# Fitting a helical minibinder to a BrnT family toxin

This site posed a problem of mixed chemistry: hydrophobic side chains on the target's strands lay close to aromatic rings and to charges of both signs. A binder had to cover the greasy parts while finding partners for the charged ones. The target was a BrnT family toxin from Oligoflexus, possibly a single domain of it, and the binder was a 70-residue miniprotein. All structures and binding effects here were model predictions, and experiments might show otherwise.

Target sequence: MQFSWDDSKNKANQEKHGLSFEDVIPVFSDEWSIVRPDPDHTEERWVILGTARYLVVVVAVYSYRDDIIRIISARKATAKERRSYEEK

Starting binder: MSLEEELEELMKRVPPKYVKAFRERFEALKPYMDLEEVIEALKNFSDPEERGEVLMNAAVIAARRKRRAQ

Backbone model:
């Protein structure tokens, strides 16, 4: 499984949310992650809720094609989202 | 120093509201926590609010592991 992203979006994400896309990668190995489609886009996108590096629970938007995961954005999960993650 | 003792030392630098919430769940969730992982995460953050979030997330993750095991 390979990962990619736009470097400028990664920098913007770090400035806005304090999260680098490098630290989000473990979310995609989280067997407890919650994935749903993100329907408002011309390309197929997904939303994943899971555990990132250093036990940060995050929500990430990604696309997946040809065995490549392209990370588009990520943020810390809200308290409500963390409760959903815990309960599922 | 044991892992639990090291965790206690680190929690002295976490805002009390998070420590109190964490302690309420710790004994039930401890078998499902990787304490080395929690300690590493706490050491990564210097900001008190971020350390508090680590403790809350550690409990969330352990609760997920517990439910899977049952």

Every edit was made to the binder, on the best design so far, and was judged against that design.

## 1. Positions 25 and 54

The edits were arginine 25 to glutamine and valine 54 to phenylalanine. Arg25, in helix 2, had formed a salt bridge with target Glu86, while Val54, in helix 4, had grazed target Tyr54 and Leu55. The predicted verdict was detrimental, and the starting design stayed. Phe54 rested on target Leu55 and Val56, but Gln25 held no steady contact, and binder Val38 and Ile61 left Leu55. The lost charge or the ring's bulk could have been responsible.

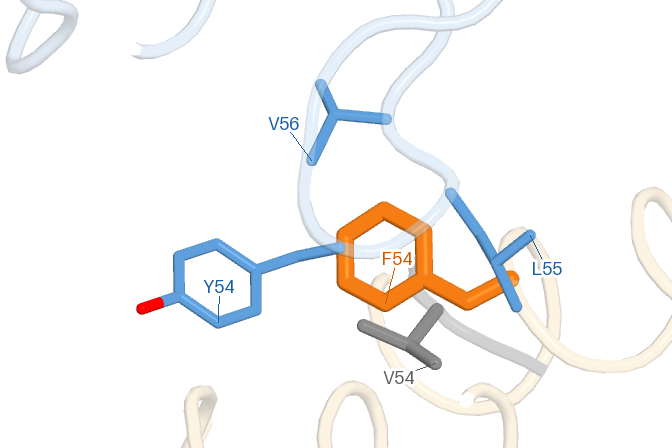
Valine 54 to phenylalanine near target Tyr54, Leu55 and Val56, with the old side chain gray, the new one orange and target residues blue. These views use one predicted model apiece and draw its polar contacts as dashes; the text goes by what most predictions agree on, which may be fewer bonds.

## 2. Positions 37 and 44

In helix 3, the edits were glutamate 37 to glutamine and asparagine 44 to histidine. Glu37 had lain against target Leu55, and Asn44 against target Tyr54. Together they improved predicted binding, and both were carried forward. The partners were unchanged. A neutral amide may have suited leucine better, or histidine may have offered tyrosine a broader face.

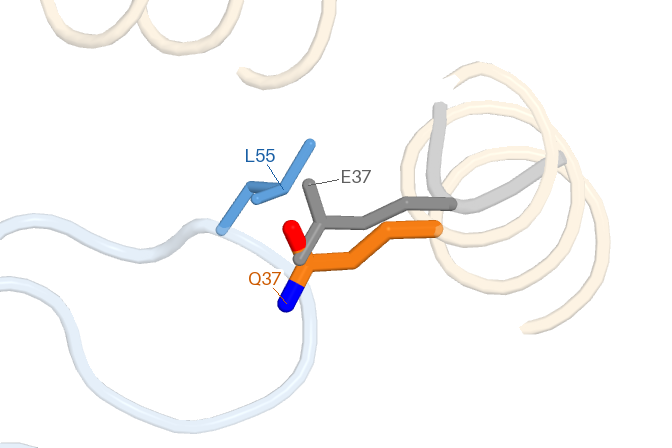
Glutamate 37 to glutamine beside target Leu55.

## 3. Positions 38 and 64

This variant combined valine 38 to alanine with arginine 64 to glutamate. Val38 had touched target Leu55. Arg64, in helix 4, had lain against target Trp32, Tyr85 and Lys88, hydrogen bonding to the backbone of Trp32 and Tyr85. Computed binding showed a loss, and neither edit was kept. Ala38 hardly reached Leu55, and Glu64 retained only Trp32. A carboxylate cannot donate hydrogen bonds as arginine does, which probably contributed.

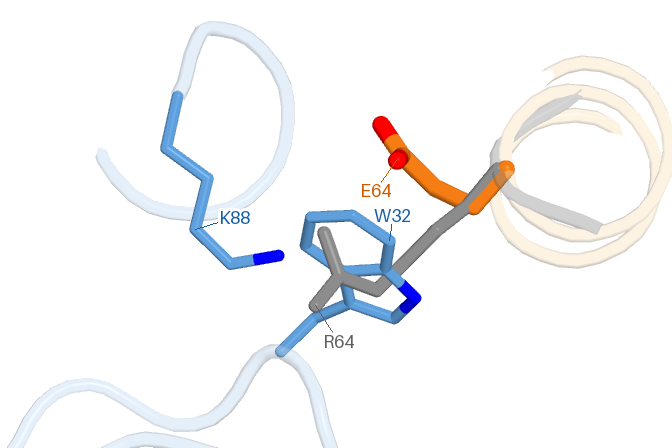
Arginine 64 to glutamate near target Trp32 and Lys88, with the old binder laid onto the new pose.

## 4. Positions 25 and 64

Next came arginine 25 to tryptophan and arginine 64 to isoleucine. The arginines had engaged target Glu86 and the Trp32/Tyr85 patch, respectively. The modelled verdict was strongly detrimental, and the pair was dropped. No reliable bound arrangement emerged, so contacts could not explain the loss.

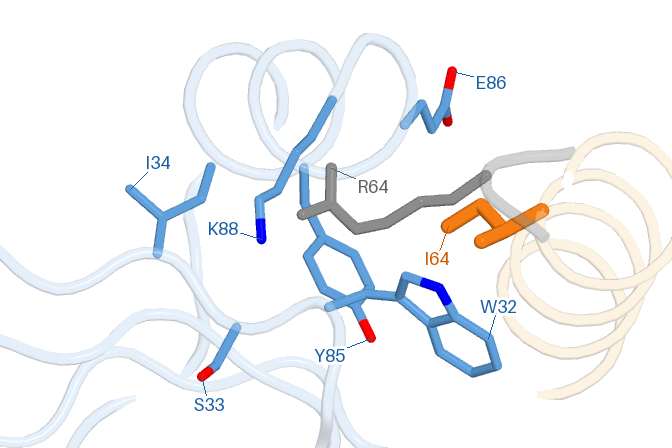
Arginine 64 to isoleucine near target Trp32, Tyr85 and Lys88.

## 5. Positions 38 and 57

The edits were valine 38 to isoleucine and asparagine 57 to tyrosine. Val38 had met target Leu55, while Asn57, in helix 4, had hydrogen bonded to that residue's backbone and touched target Val57. The pair impaired predicted binding and was discarded. Tyr57 touched target Val57 and Arg82 and bonded to Glu86, but the backbone bond disappeared, as did binder Arg25's salt bridge. Ile38 only brushed Leu55. The tyrosine may have been too long for this spot.

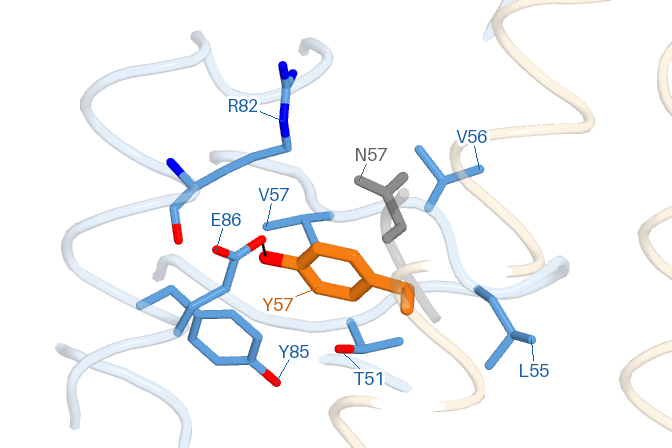
Asparagine 57 to tyrosine among target Leu55, Val57, Arg82 and Glu86.

## 6. Positions 41 and 57

Alanine 41 to leucine accompanied asparagine 57 to glutamate. Ala41, in helix 3, had nestled against target Tyr54 and Leu55, and Asn57 had bonded to the Leu55 backbone. Predicted binding fell far below the best design so far, which stayed. The binder could not be placed with confidence. Crowding at 41 and a charge against hydrophobic surface at 57 were both plausible causes.

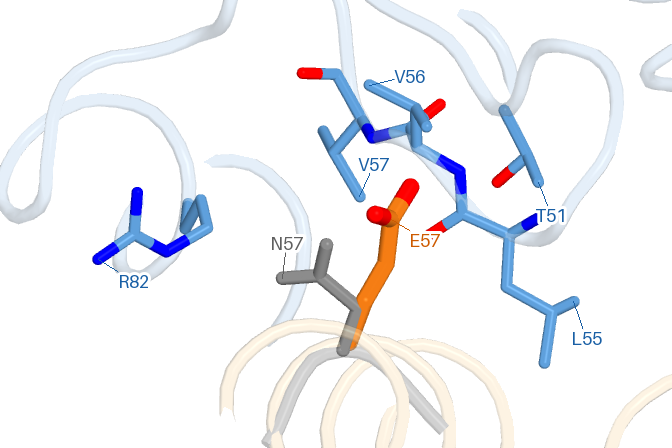
Asparagine 57 to glutamate near target Leu55, Val56 and Val57, with the variant laid onto the earlier design's pose.

## 7. Positions 44 and 54

This variant carried histidine 44 to isoleucine and valine 54 to phenylalanine. His44 had rested on target Tyr54, and Val54 had skimmed Tyr54 and Leu55. The computed verdict was severely detrimental, and both were rejected. The pose was too uncertain to interpret. Phe54 had now appeared in two losing variants, though never alone.

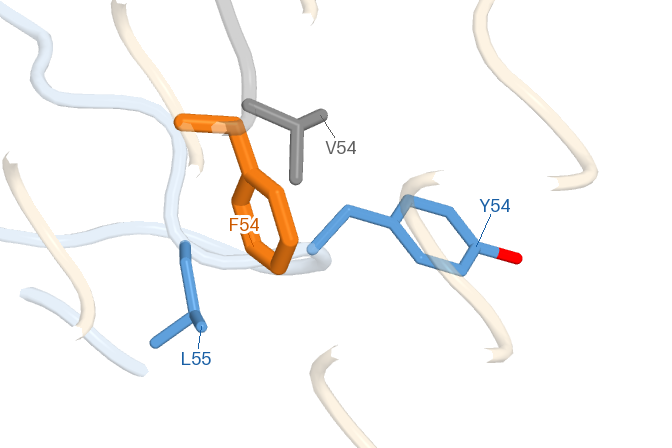
Valine 54 to phenylalanine beside target Tyr54 and Leu55.

## 8. Position 60

The single edit was valine 60 to proline, in helix 4. Val60 had touched target Tyr85 and Glu86. The edit weakened modelled binding and was not kept. Pro60 met only Glu86, and binder Asn57 and Ile61 lost packing on target Val57 and Leu55, respectively. Proline lacks a backbone NH and probably disturbed the helix.

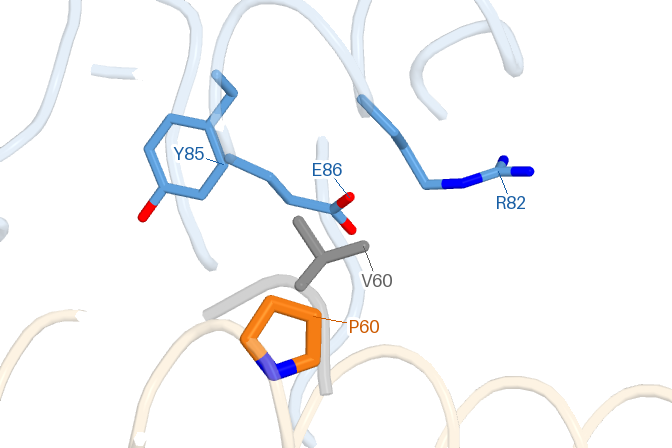
Valine 60 to proline near target Tyr85 and Glu86.

## 9. Position 50

The edit was glutamate 50 to asparagine, in helix 4. Glu50 had formed a salt bridge with target Lys76. Predicted binding was about level with the best design so far, so glutamate stayed. Asn50 hydrogen bonded to the same lysine, suggesting that a neutral polar partner was sufficient.

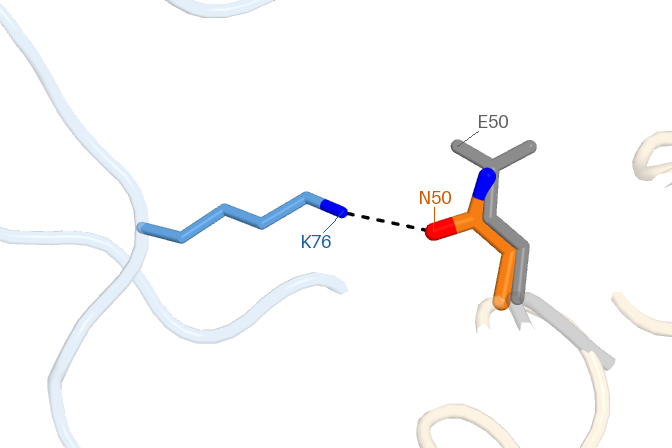
Glutamate 50 to asparagine beside target Lys76.

## 10. Positions 37 and 64

Glutamine 37 to tyrosine was paired with arginine 64 to serine. Gln37 had touched target Leu55, and Arg64 had spanned target Trp32, Tyr85 and Lys88. The predicted verdict was inconsequential, and neither was adopted. Ser64 scarcely reached the target, whereas Tyr37 covered target Tyr54 and Leu55 and bonded to the Tyr54 backbone. A gain at 37 may have offset a loss at 64.

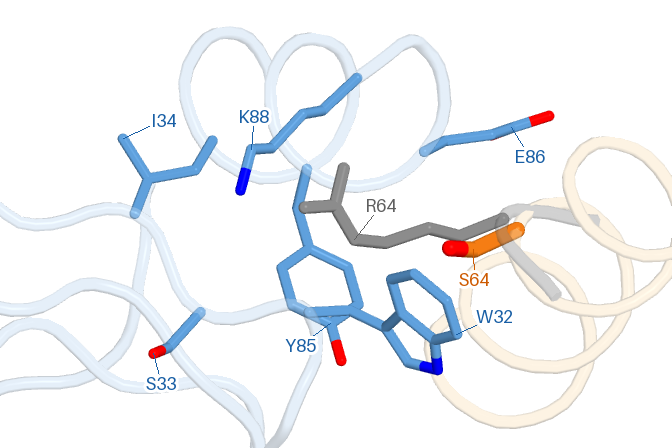
Arginine 64 to serine near target Trp32, Tyr85 and Glu86.

## 11. Positions 44 and 67

The edits were histidine 44 to aspartate and arginine 67 to tryptophan. His44 had contacted target Tyr54, and Arg67, in helix 4, had lain on target Glu87 and bonded to its backbone. They greatly impaired predicted binding and were dropped. Without a trustworthy pose, the cause remained open.

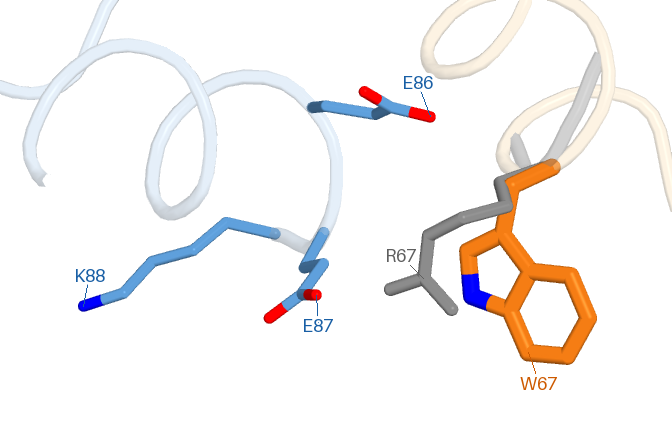
Arginine 67 to tryptophan near target Glu86, Glu87 and Lys88, with the variant laid onto the earlier design's pose.

## 12. Positions 14 and 57

This variant joined valine 14 to methionine with asparagine 57 to arginine. Val14, in a loop, had no lasting target contact, while Asn57 had engaged target Val57 and the Leu55 backbone. Computed binding showed a large loss, and neither was kept. Met14 also stayed off the target. Arg57 preserved the asparagine's contacts but brought positive charge near target Arg82, probably unfavorably.

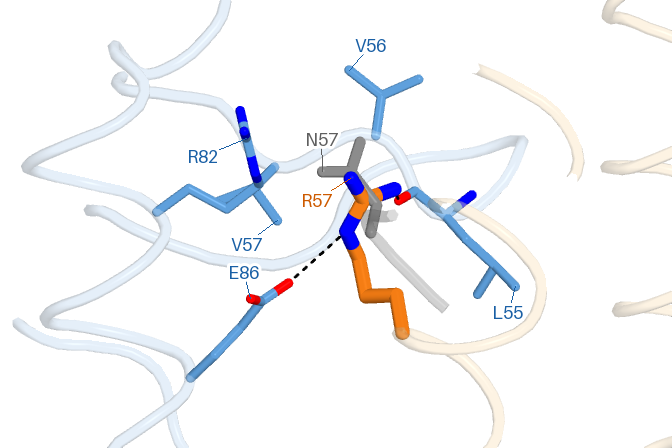
Asparagine 57 to arginine near target Leu55, Val57 and Arg82.

## 13. Position 57

Asparagine 57 to arginine was then made alone, again replacing the amide that met target Leu55 and Val57. The modelled verdict was detrimental, and asparagine stayed. Arg57 gained a salt bridge with target Glu86 but still approached Arg82, and binder Arg25 and Glu50 lost their salt bridges. Repulsion probably contributed. The milder loss suggested that Met14 had added a cost in variant 12, which its contacts did not explain.

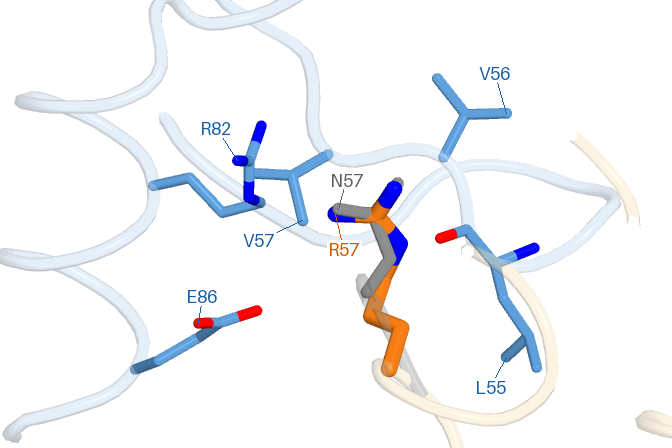
Asparagine 57 to arginine near target Leu55, Arg82 and Glu86.

## 14. Positions 64 and 68

In helix 4, the edits were arginine 64 to glutamine and arginine 68 to asparagine. Both arginines had touched target Trp32, with Arg64 also reaching Tyr85 and Lys88. The pair reduced predicted binding and was set aside. Both amides still met Trp32, and Gln64 bonded to the Tyr85 backbone, but binder Ile61, Ala63 and Arg67 lost contacts. Shorter, neutral side chains may have held this end of the helix less firmly.

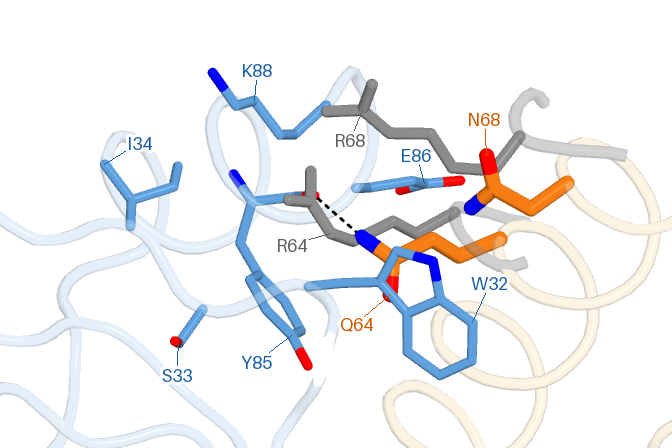
Arginine 64 to glutamine and arginine 68 to asparagine near target Trp32 and Tyr85.

## 15. Positions 45 and 50

Phenylalanine 45 to tyrosine came with glutamate 50 to aspartate. Phe45, in a loop, had covered target Tyr54 and Val56, and Glu50 had paired with target Lys76. Predicted binding showed a gain, and this became the best design so far. Both new residues kept those contacts. Binder Glu40 gained a salt bridge with target Arg53, binder Glu53 switched from Lys76 to Arg82, and binder Arg25 released Glu86. A small repositioning may have helped, but neither edit could be credited alone.

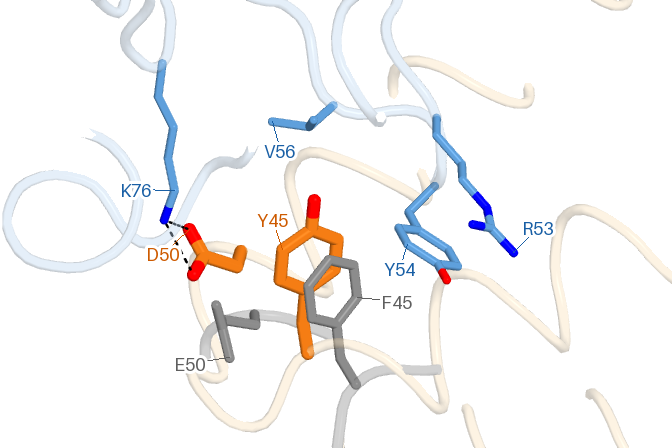
Phenylalanine 45 to tyrosine and glutamate 50 to aspartate near target Tyr54, Val56 and Lys76.

## 16. Positions 37 and 64

The edits were glutamine 37 to aspartate and arginine 64 to tryptophan. Gln37 had touched target Leu55, while Arg64 had lain on target Trp32 and Tyr85 and bonded to Tyr85 and Lys88. The computed verdict was strongly detrimental, and both were rejected. Asp37 nearly lost Leu55. Trp64 touched target Trp32, Glu86 and Lys88 and bonded to the Glu86 backbone, but abandoned Tyr85. Either retreat may have mattered.

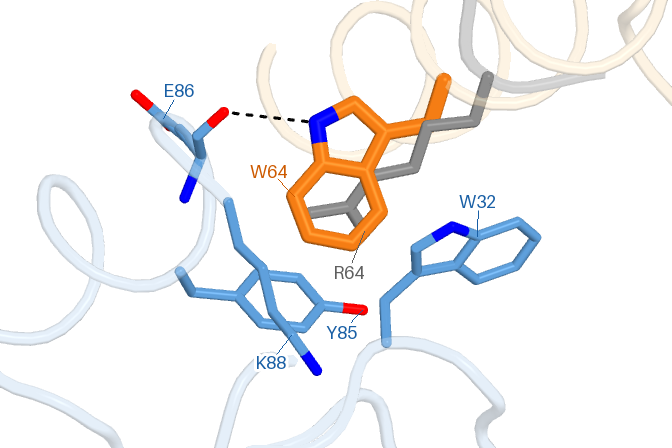
Arginine 64 to tryptophan among target Trp32, Tyr85, Glu86 and Lys88.

## 17. Position 57

The edit was asparagine 57 to leucine. Asn57 had by now hydrogen bonded to target Thr51 as well as the Leu55 backbone, while touching Val57. The edit improved predicted binding and was carried forward. Leu57 lay across target Leu55, Val56 and Val57, and binder Tyr45 traded its Val56 contact for a bond to the target's Tyr54 backbone. Covering hydrophobic surface apparently outweighed the lost hydrogen bonds, with neither tyrosine's length nor the charge of glutamate or arginine.

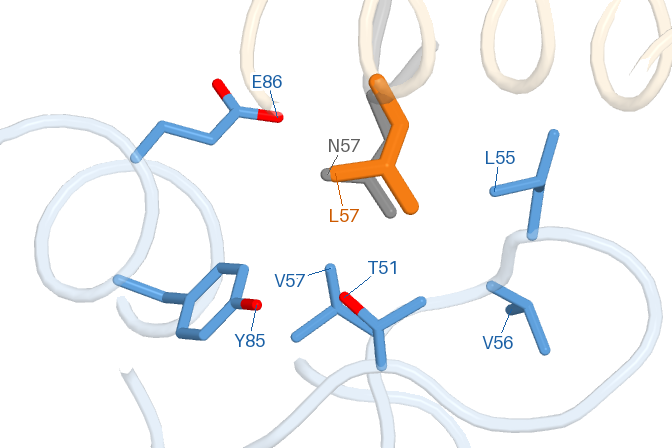
Asparagine 57 to leucine near target Thr51, Leu55, Val56 and Val57.

## 18. Position 54

The edit was valine 54 to aspartate. Val54 had by this stage settled against target Leu55. Modelled binding suffered a large loss, so valine stayed. Asp54 formed a salt bridge with target Arg82, but the binder shifted: its Gln37 and Ala41 left Leu55, and its Glu40 left Arg53. The new ion pair apparently could not repay the disrupted packing.

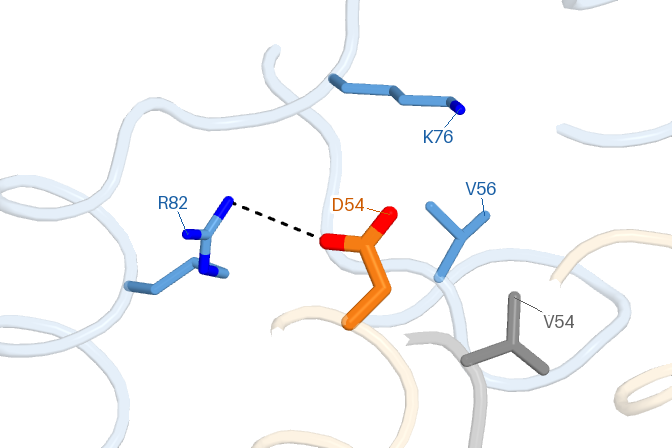
Valine 54 to aspartate near target Val56, Lys76 and Arg82, with the old binder laid onto the new pose.

## 19. Positions 60 and 64

This variant combined valine 60 to alanine with arginine 64 to glutamate. Val60 had touched target Glu86, and Arg64 had lain on target Trp32 and Tyr85, bonding to the latter. The predicted verdict was heavily detrimental, and neither was kept. Ala60 scarcely met Glu86, and Glu64 again retained only Trp32. Both probably loosened the hold on the target's helix, although binder Arg68 gained contact with Trp32.

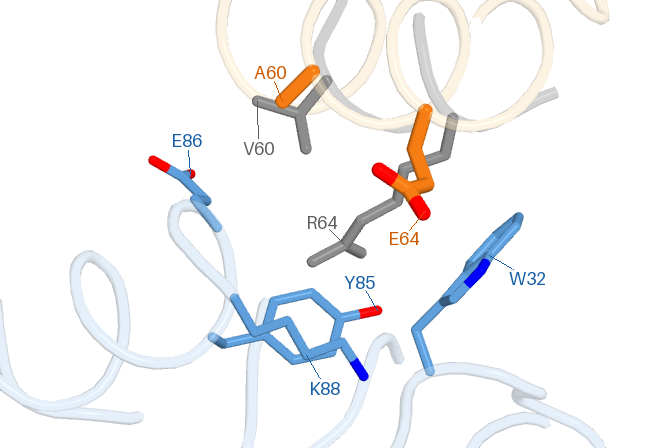
Arginine 64 to glutamate and valine 60 to alanine near target Trp32, Tyr85 and Glu86.

## The resulting design

Variant 17 was the best overall, with a confidently modelled interface and far better predicted binding than the start. It carried glutamate 37 to glutamine, asparagine 44 to histidine, phenylalanine 45 to tyrosine, glutamate 50 to aspartate and asparagine 57 to leucine.

Final binder: MSLEEELEELMKRVPPKYVKAFRERFEALKPYMDLEQVIEALKHYSDPEDRGEVLMLAAVIAARRKRRAQ

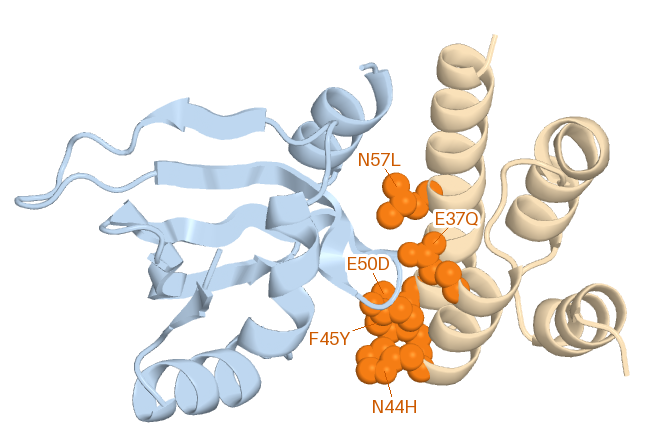
The whole final complex, with the target pale blue, the binder pale orange and the side chains that differ from the start as orange spheres.

## What this target wanted

The predictions favored compact, uncharged side chains over target Leu55, Val56 and Val57. Binder Leu57 was the only gain traced to a single edit, and it sat alongside Val54, Ala41 and Gln37. Binder His44 and Tyr45 presented rings to target Tyr54, though each arrived with another edit.

Charges were favored around that patch: binder Glu40, Asp50, Glu53 and Arg68 paired with target Arg53, Lys76, Arg82 and Glu31, respectively. A neutral amide also served at 50. Binder Val60 rested on target Glu86, and Arg64 supplied reach and hydrogen bond donors at target Trp32 and Tyr85. Every variant replacing Arg64 had a second edit, and all lost ground except the one with Tyr37.

The predictions argued against aspartate at 54, arginine at 57 and proline at 60. On weaker evidence from paired edits, they also disfavored bulk at 41 and 54, and tyrosine or glutamate at 57. A new salt bridge was no guarantee of better predicted binding, especially when it cost packing on target Leu55.